The target is a cystatin domain-containing protein from Muscinae.

Target sequence: MKVWIFLGFCMAMAMASQPPISGGITSVRNLKEAEKELNASLAKLATGDGPRYRLVKIYSATRQVVAGRKSEIVADLVDNNGKTKKCNVTIWSRPWLPDGIEVTFRCDGEQKLTRKHSA

Starting minibinder sequence: QSLALKYFDELFDAFALSRRIARMLEKKRKGGKVSLKEIERLIKKLDSMKNDTKEKVNQLPPSPAAYNLKMFIKILERQIIEHRKKLKELQ

This is the structural model for those sequences.
Amino acid sequence: MKVWIFLGFCMAMAMASQPPISGGITSVRNLKEAEKELNASLAKLATGDGPRYRLVKIYSATRQVVAGRKSEIVADLVDNNGKTKKCNVTIWSRPWLPDGIEVTFRCDGEQKLTRKHSA
Amino acid sequence: QSLALKYFDELFDAFALSRRIARMLEKKRKGGKVSLKEIERLIKKLDSMKNDTKEKVNQLPPSPAAYNLKMFIKILERQIIEHRKKLKELQ
């Protein structure tokens, strides 16, 4: 129900007259920065305690400067078994702390997984 | 909004360099082969990165993000002071 209403709302907003330039440019830049951030964390985890995921595609991302930086990235990730999963990845970056980058994976059909790595 | 994220990225890189310096200082303290001159060069680079970002952050309009970035800069400043103290102790 919540997802159905959300999709209906998004379609209505898109049809109502979206200015194409400002919103599109901001979204593309945000996704490029999210791609760099997520790939950096995936690489750090792959050489550490895991998991070993490879990024396939990012669907959306939000990023905010709060007590550090909090990023929420919706993406397709592929594991070492070749299985692709849709995941909501939260990255909380406090780079002044030892192992201050906290990554939480919430992938469809799987238990939540949290790992930390250094800046 | 997007400037705050850009400046956070600069501080992220600065904190990563600061952690590298801390590891080099600890390795030298334990008798490892580390150039003190290279550590000094990296501390100067780190201080330059901090100053450049601080100047830009101070030009931001007041906001929670700007306040938080100023706090992160103060943390970095304390780390630089500690690195210089440890470098002096090793010389």

All structures and binding effects described here were predicted by computation, and none should be taken as an experimental result.

The first candidate made the edits Q1→D, L5→I, F15→M and A16→S in the binder, and was computed to be strongly unfavorable. In the parent, here the starting design, Q1 grazed target R63. Along the first helix, L5 lay against target R63, Q64, V65 and R69, F15 against target P95 and W96, and A16 against target A119. The candidate could not be placed reliably on the target, so its contacts were unknown. Losing an aromatic ring beside proline and tryptophan may have been costly, but no edit could be singled out.

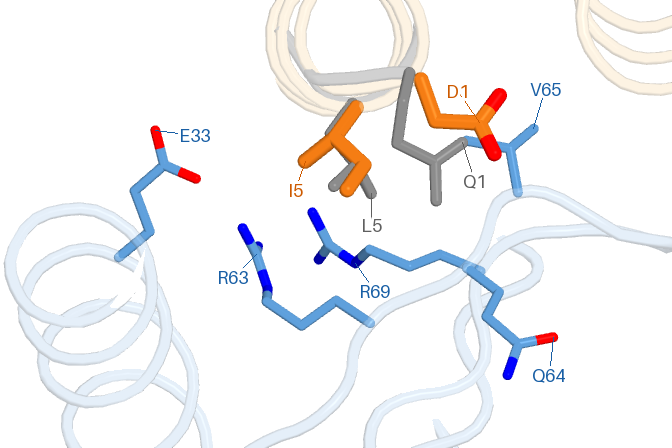
L5→I and Q1→D are laid onto the parent's pose near target E33, R63, Q64, V65 and R69, with old side chains gray, new ones orange and target residues blue. The close-ups each come from a single predicted structure, whose polar contacts are dashed; the description keeps to bonds found in a majority of the models.

Pairing L5→V with A65→V was computed to be unfavorable. The shorter valine at binder position 5 kept target R63 but no longer reached Q64, V65 or R69. On the third helix, the other new valine pressed against target V65, which alanine had only brushed. That gain apparently did not cover the loss, and the parent stayed.

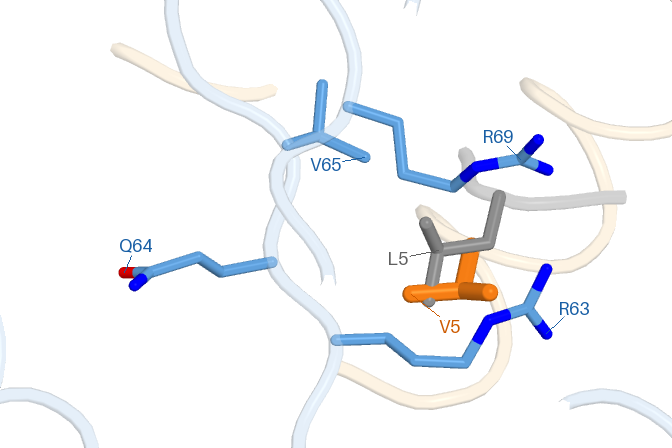
L5→V is shown with target R63, Q64, V65 and R69.

A16→L together with F72→Q was computed to be favorable. Leucine kept the contact with target A119, the chain's last residue, while offering it more nonpolar surface. Glutamine, on the third helix, stayed against target W96 but gave up the phenylalanine's contact with G68. Elsewhere, target V65 gained a contact with binder A4 and lost one with binder F8. Either edit could have supplied the benefit, and both were carried into the new parent.

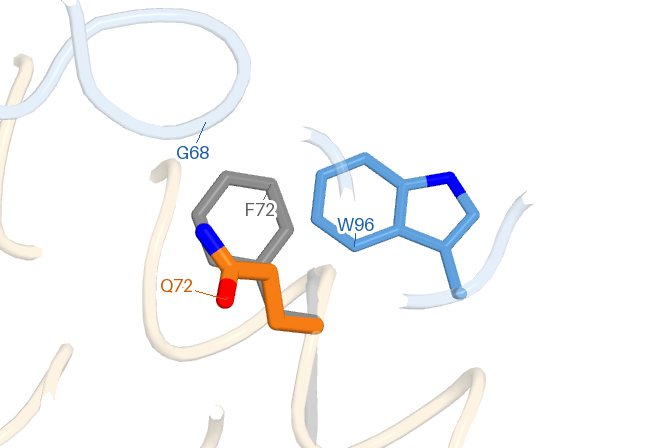
F72→Q is shown with target G68 and W96, with the old binder laid onto the new pose.

The single edit A65→R was computed to be strongly unfavorable. Both the parent's alanine and the arginine rested against target V65, so the contacts alone did not explain the drop. A long, charged side chain plausibly made a poor neighbor for a valine, especially with target R63 and R69 in the same region.

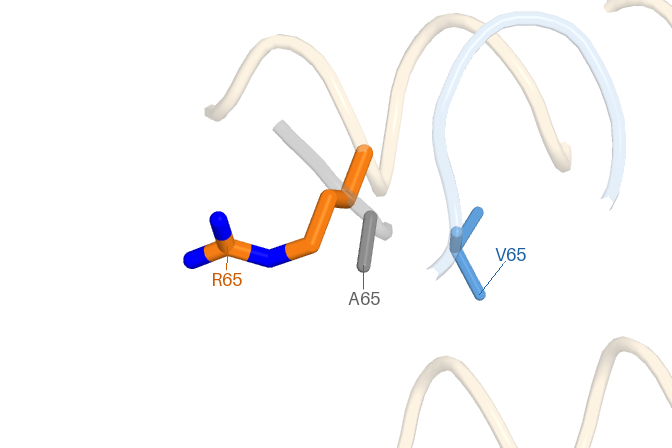
A65→R is shown beside target V65.

The next candidate combined Q1→M, L5→I, P64→V and Q72→G, a set computed to be highly unfavorable. The binder shifted on the target. Its first residue traded a faint contact with target N30 for one with E33, and the valine replacing P64 just reached target S22. Isoleucine retained target R63, Q64 and V65 but lost R69. Glycine left no side chain to meet target W96 and may also have loosened the third helix, since it makes a backbone more flexible.

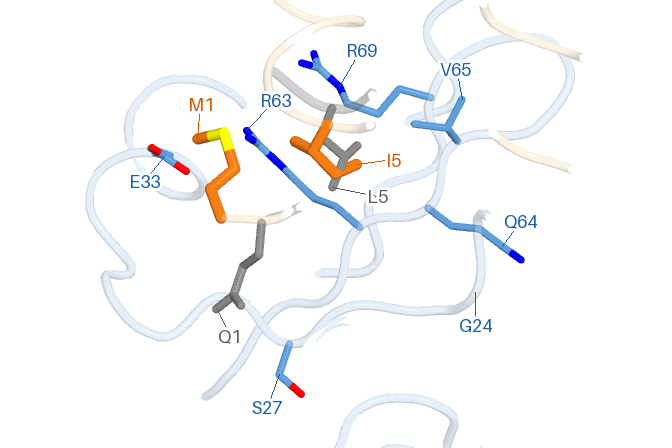
L5→I and Q1→M are shown with target residues including E33, R63, Q64, V65 and R69.

For Q1→H, F15→L, R19→V and N68→Y, the effect was computed to be strongly unfavorable, and no dependable pose emerged. In the parent, Q1 was peripheral, but F15 covered target P95 and W96, R19 hydrogen-bonded to the backbone of target P95 and L97, and N68 did the same with target V66. Valine has no side-chain donor, and tyrosine holds its donor much farther out than asparagine does. The edits may therefore have weakened the hold on two target loops at once.

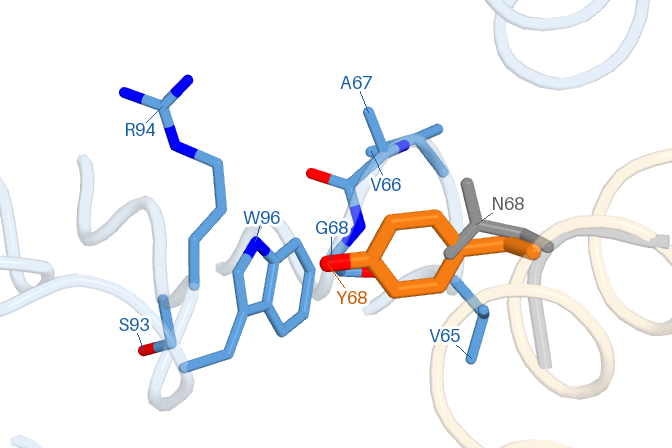
N68→Y is laid onto the parent's pose among target residues including V65, V66, G68 and W96.

L5→F, L16→E, R19→V and A65→N were together computed to be very unfavorable. Phenylalanine met target R63 and R69 but not Q64 or V65, and valine lost the backbone hydrogen bonds of R19. Glutamate and asparagine kept their contacts with target A119 and V65, respectively, but set polar groups against nonpolar side chains. The pose moved, with binder A4 and L69 coming off target V65 and binder N68 no longer resting against target V66.

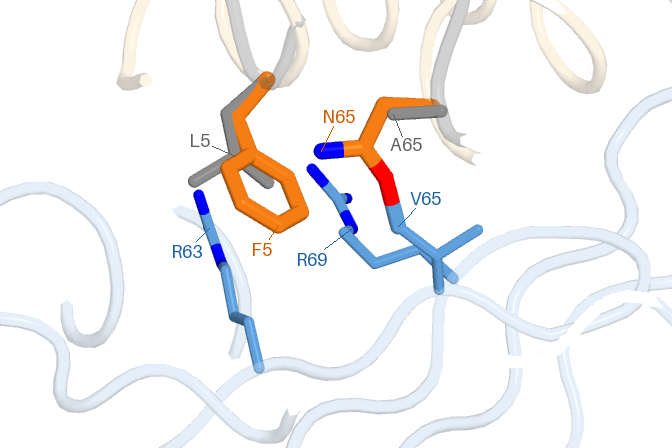
L5→F and A65→N are shown with target R63, V65 and R69, with the old binder laid onto the new pose.

A candidate carrying Q1→E, L5→Y, F8→H and Y67→F was computed to be strongly unfavorable. Tyrosine hydrogen-bonded to target R63 but abandoned the leucine's other partners. Histidine stayed beside target G68 and R69 and bonded to the R69 backbone, yet lost S93 and P95, which F8 had reached. Binder position 1 remained marginal and position 67 made no lasting contact. Binder A4 and L69 also left target V65, and binder F12 left target A119. The new hydrogen bonds seemed a poor exchange for so much packing.

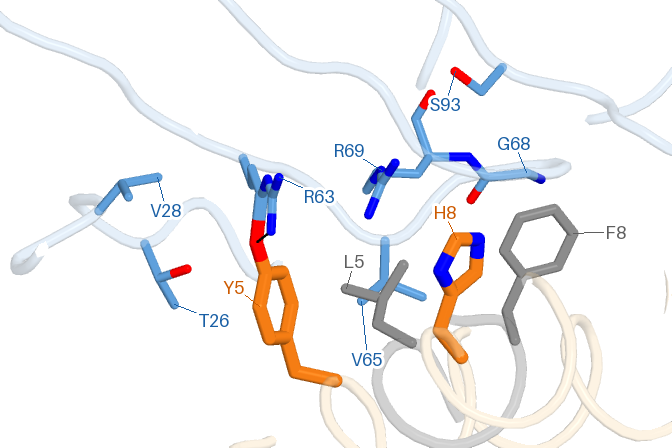
F8→H and L5→Y are shown with target residues including R63, V65, G68, R69 and S93.

On its own, T53→I was computed to be favorable. Neither side chain at this position on the second helix made a steady contact with the target, and binder A4 even lost its hold on target V65, so the interface offered no explanation. Isoleucine is more hydrophobic than threonine and better suited to a helix, and may have steadied the binder's own fold. This candidate became the parent.

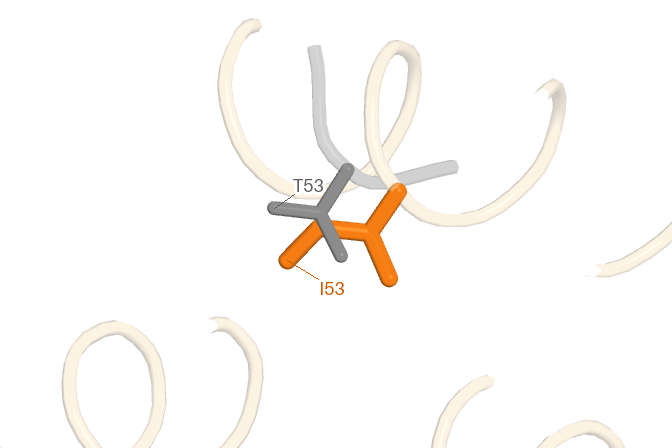
T53→I is shown, with no target residue close enough to be drawn.

The combination of A4→P, L5→D, A66→V and M71→K was computed to be favorable. Leucine at binder position 5 had simply lain against the target, whereas aspartate formed salt bridges with target R63 and R69. It gave up Q64 and V65 and sat near the like-charged target E33, but pairing with the arginines plausibly outweighed those costs. Proline, near the start of the first helix, only skimmed target V65, as alanine had, and binder positions 66 and 71 stayed off the interface.

Beyond the edited sites, binder Q72 gained a hydrogen bond to the backbone of target G68 and binder F8 settled against target S93, while binder A65 eased away from target V65. D5 was the most visible explanation, though it was never tested alone. All four edits passed into the new parent.

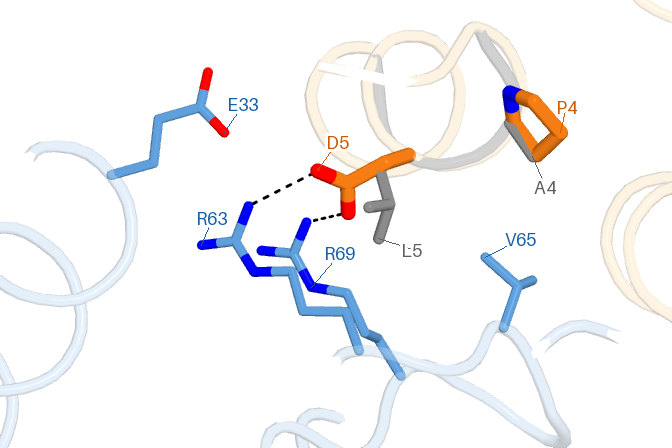
L5→D and A4→P are shown with target E33, R63, V65 and R69, with the old binder laid onto the new pose.

Introducing F12→Q and E82→K was computed to be unfavorable. From the first helix, F12 had spanned target P95, I101 and A119, whereas glutamine kept only P95. Binder position 82 had no stable target contact before or after. The likelier cause was thus the loss of a large hydrophobic ring from a nonpolar patch.

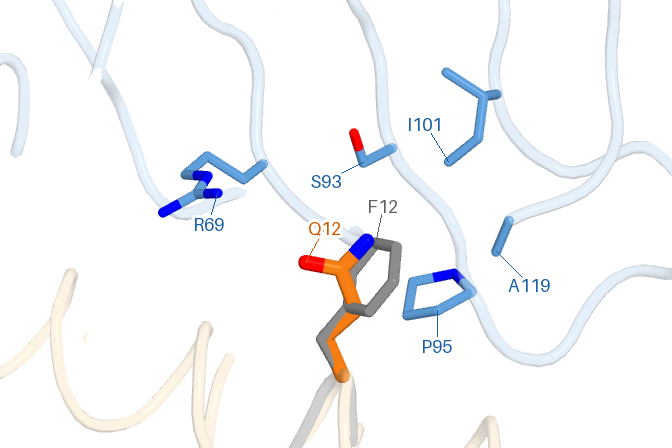
F12→Q is shown with target R69, S93, P95, I101 and A119.

P4→V, F8→L, D9→L and I75→V made up a candidate that was computed to be strongly unfavorable. Its position on the target was too uncertain to read contacts from. In the parent, P4 hardly reached target V65, but F8 lay across target G68, R69, S93 and P95, D9 formed a salt bridge with target R69, and I75 leaned on target W96. The edits thus shrank two packing side chains and removed a complementary charge, any of which could have mattered.

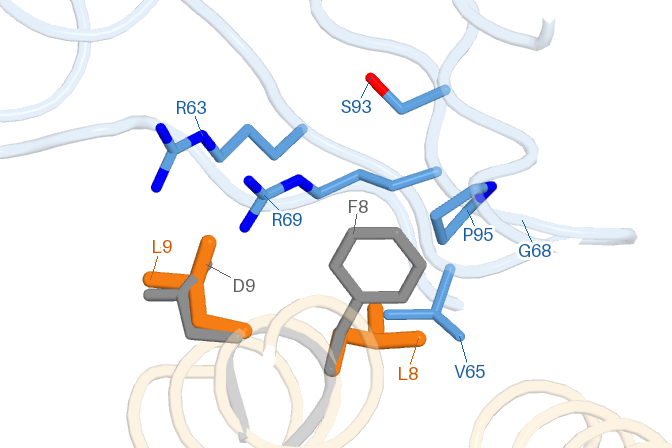
F8→L and D9→L are laid onto the parent's pose near target R63, V65, G68, R69, S93 and P95.

With F8→D, A65→G, Y67→S and I75→L, the result was computed to be highly unfavorable, again without a trustworthy pose. Aspartate put a small, charged group where a ring had covered the target from G68 and R69 across to P95. Having an arginine nearby was apparently no guarantee that an acid would help. The other edits clouded the blame, since glycine could have weakened the third helix and leucine changed the shape offered to target W96. Binder Y67 had made no steady target contact.

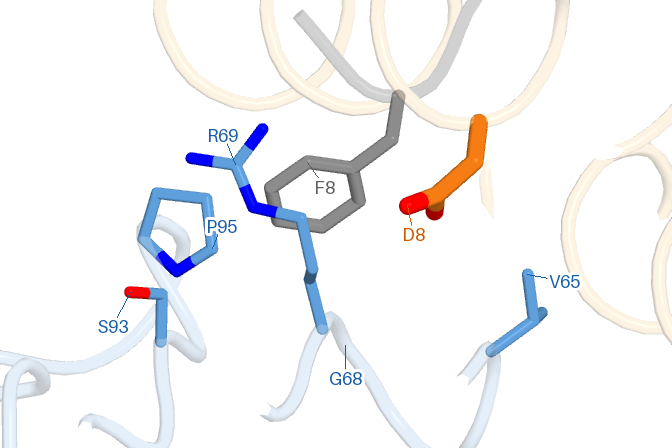
F8→D is shown with target V65, G68, R69, S93 and P95.

The charge edits Q59→K, Y67→E, E77→K and Q79→E were computed to be strongly unfavorable as a group. No reliable complex was predicted, although of these binder residues only Q79 had touched the target, and then only lightly at W96. The parent's contacts did not account for the result. An effect on the binder's fold or charge distribution was possible.

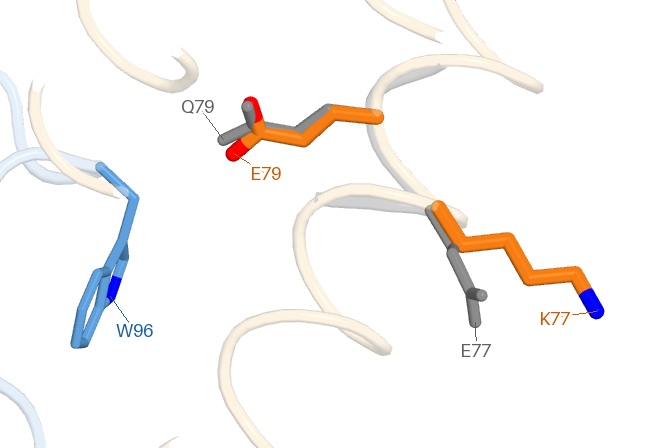
Q79→E and E77→K are laid onto the parent's pose, with target W96 drawn.

F8→L paired with I75→Y was computed to be very unfavorable. Tyrosine stayed against target W96, as isoleucine had. Leucine kept target G68 and R69 and picked up V65, but lost S93 and P95. Around it, binder F12 left target I101 for R69 and S93, binder A65 returned to target V65, and binder D5 lost its salt bridges with target R63 and R69. This suggested that the ring of F8 helped seat its neighbors, although the bulkier tyrosine could also have disturbed them.

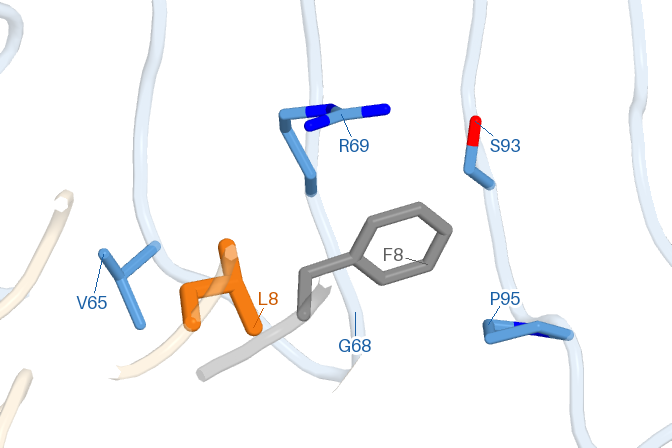
F8→L is shown with target V65, G68, R69, S93 and P95.

Another candidate brought together Q1→E, F12→E, R19→K and E40→K, and was computed to be strongly unfavorable. Lysine preserved the hydrogen bonds of R19 to the backbone of target P95 and L97, and binder position 40 remained away from the target. Glutamate at binder position 12 bonded to target S93 and kept P95 but, like glutamine before it, lost I101 and A119. At the binder's tip, Q1 had rested against target E33, so glutamate there brought like charges together. Binder D5 also lost its salt bridge with target R63.

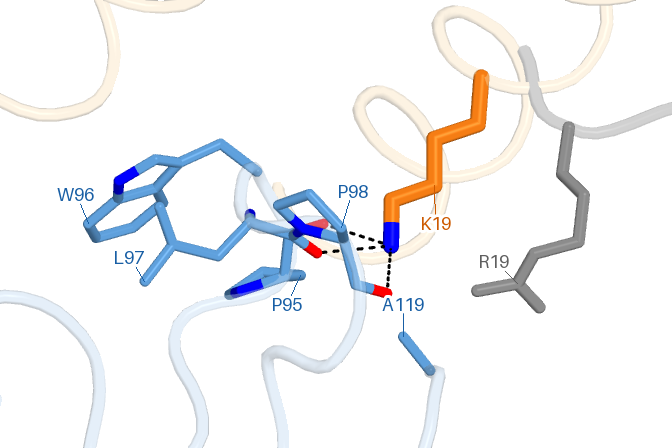
R19→K is shown with target P95, W96, L97, P98 and A119.

The edits D5→E, L16→F, Y67→F and L69→Q were computed to be highly unfavorable, and left the binding pose unresolved. Glutamate kept the charge of D5, but its extra length may have spoiled the fit with target R63 and R69. Phenylalanine could have crowded target A119, where L16 had sat, and glutamine replaced the nonpolar contact between binder L69 and target V65. Binder position 67 had been outside the interface. These possibilities could not be separated.

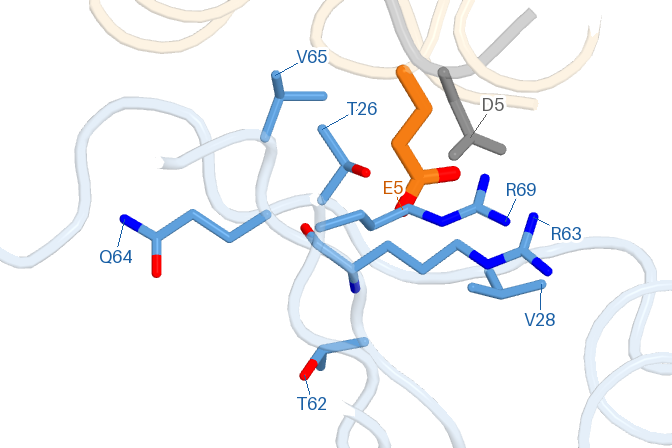
D5→E is laid onto the parent's pose among target residues including R63, Q64, V65 and R69.

The best design overall was therefore the tenth candidate, carrying A4→P, L5→D, A16→L, T53→I, A66→V, M71→K and F72→Q. It had a confidently modelled interface, and its predicted binding was far more favorable than that of the starting design.

Final minibinder sequence: QSLPDKYFDELFDAFLLSRRIARMLEKKRKGGKVSLKEIERLIKKLDSMKNDIKEKVNQLPPSPAVYNLKKQIKILERQIIEHRKKLKELQ

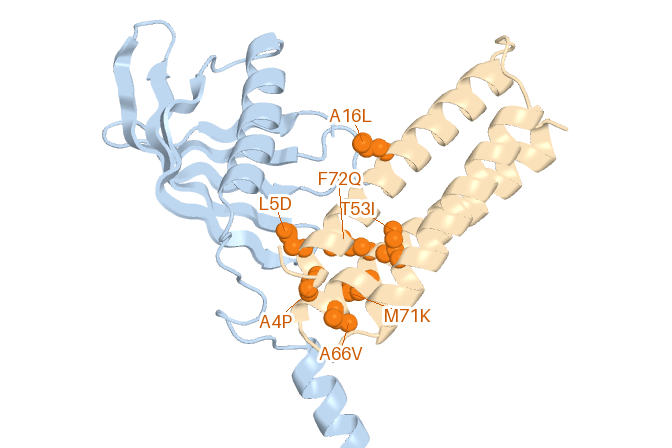
The final complex is shown with the target pale blue, the binder pale orange and the side chains that differ from the start as orange spheres.

Taken together, the predictions favored a first helix with acids at one end and hydrophobic side chains through the middle. Binder D5 paired with target R63 and R69, and binder D9 with target R69. Binder F8 covered target G68, R69, S93 and P95, while binder F12 covered target P95, I101 and A119. Binder F15 met target P95 and W96, binder L16 met target A119, and binder R19 donated hydrogen bonds to the backbone of target P95 and L97.

On the third helix, the favored design used the amides of N68 and Q72 along the target loop at V66 and G68, with Q72 bonding to its backbone. Nonpolar L69 and I75 lay against target V65 and W96, respectively. Away from the interface, isoleucine was preferred to threonine at binder position 53.

The predictions most directly disfavored arginine at binder position 65, where alanine served. They also argued against smaller or polar replacements for F8 and F12, even ones that added a hydrogen bond, and against an acid at binder position 1 near target E33, although those lessons came from edits made in combination.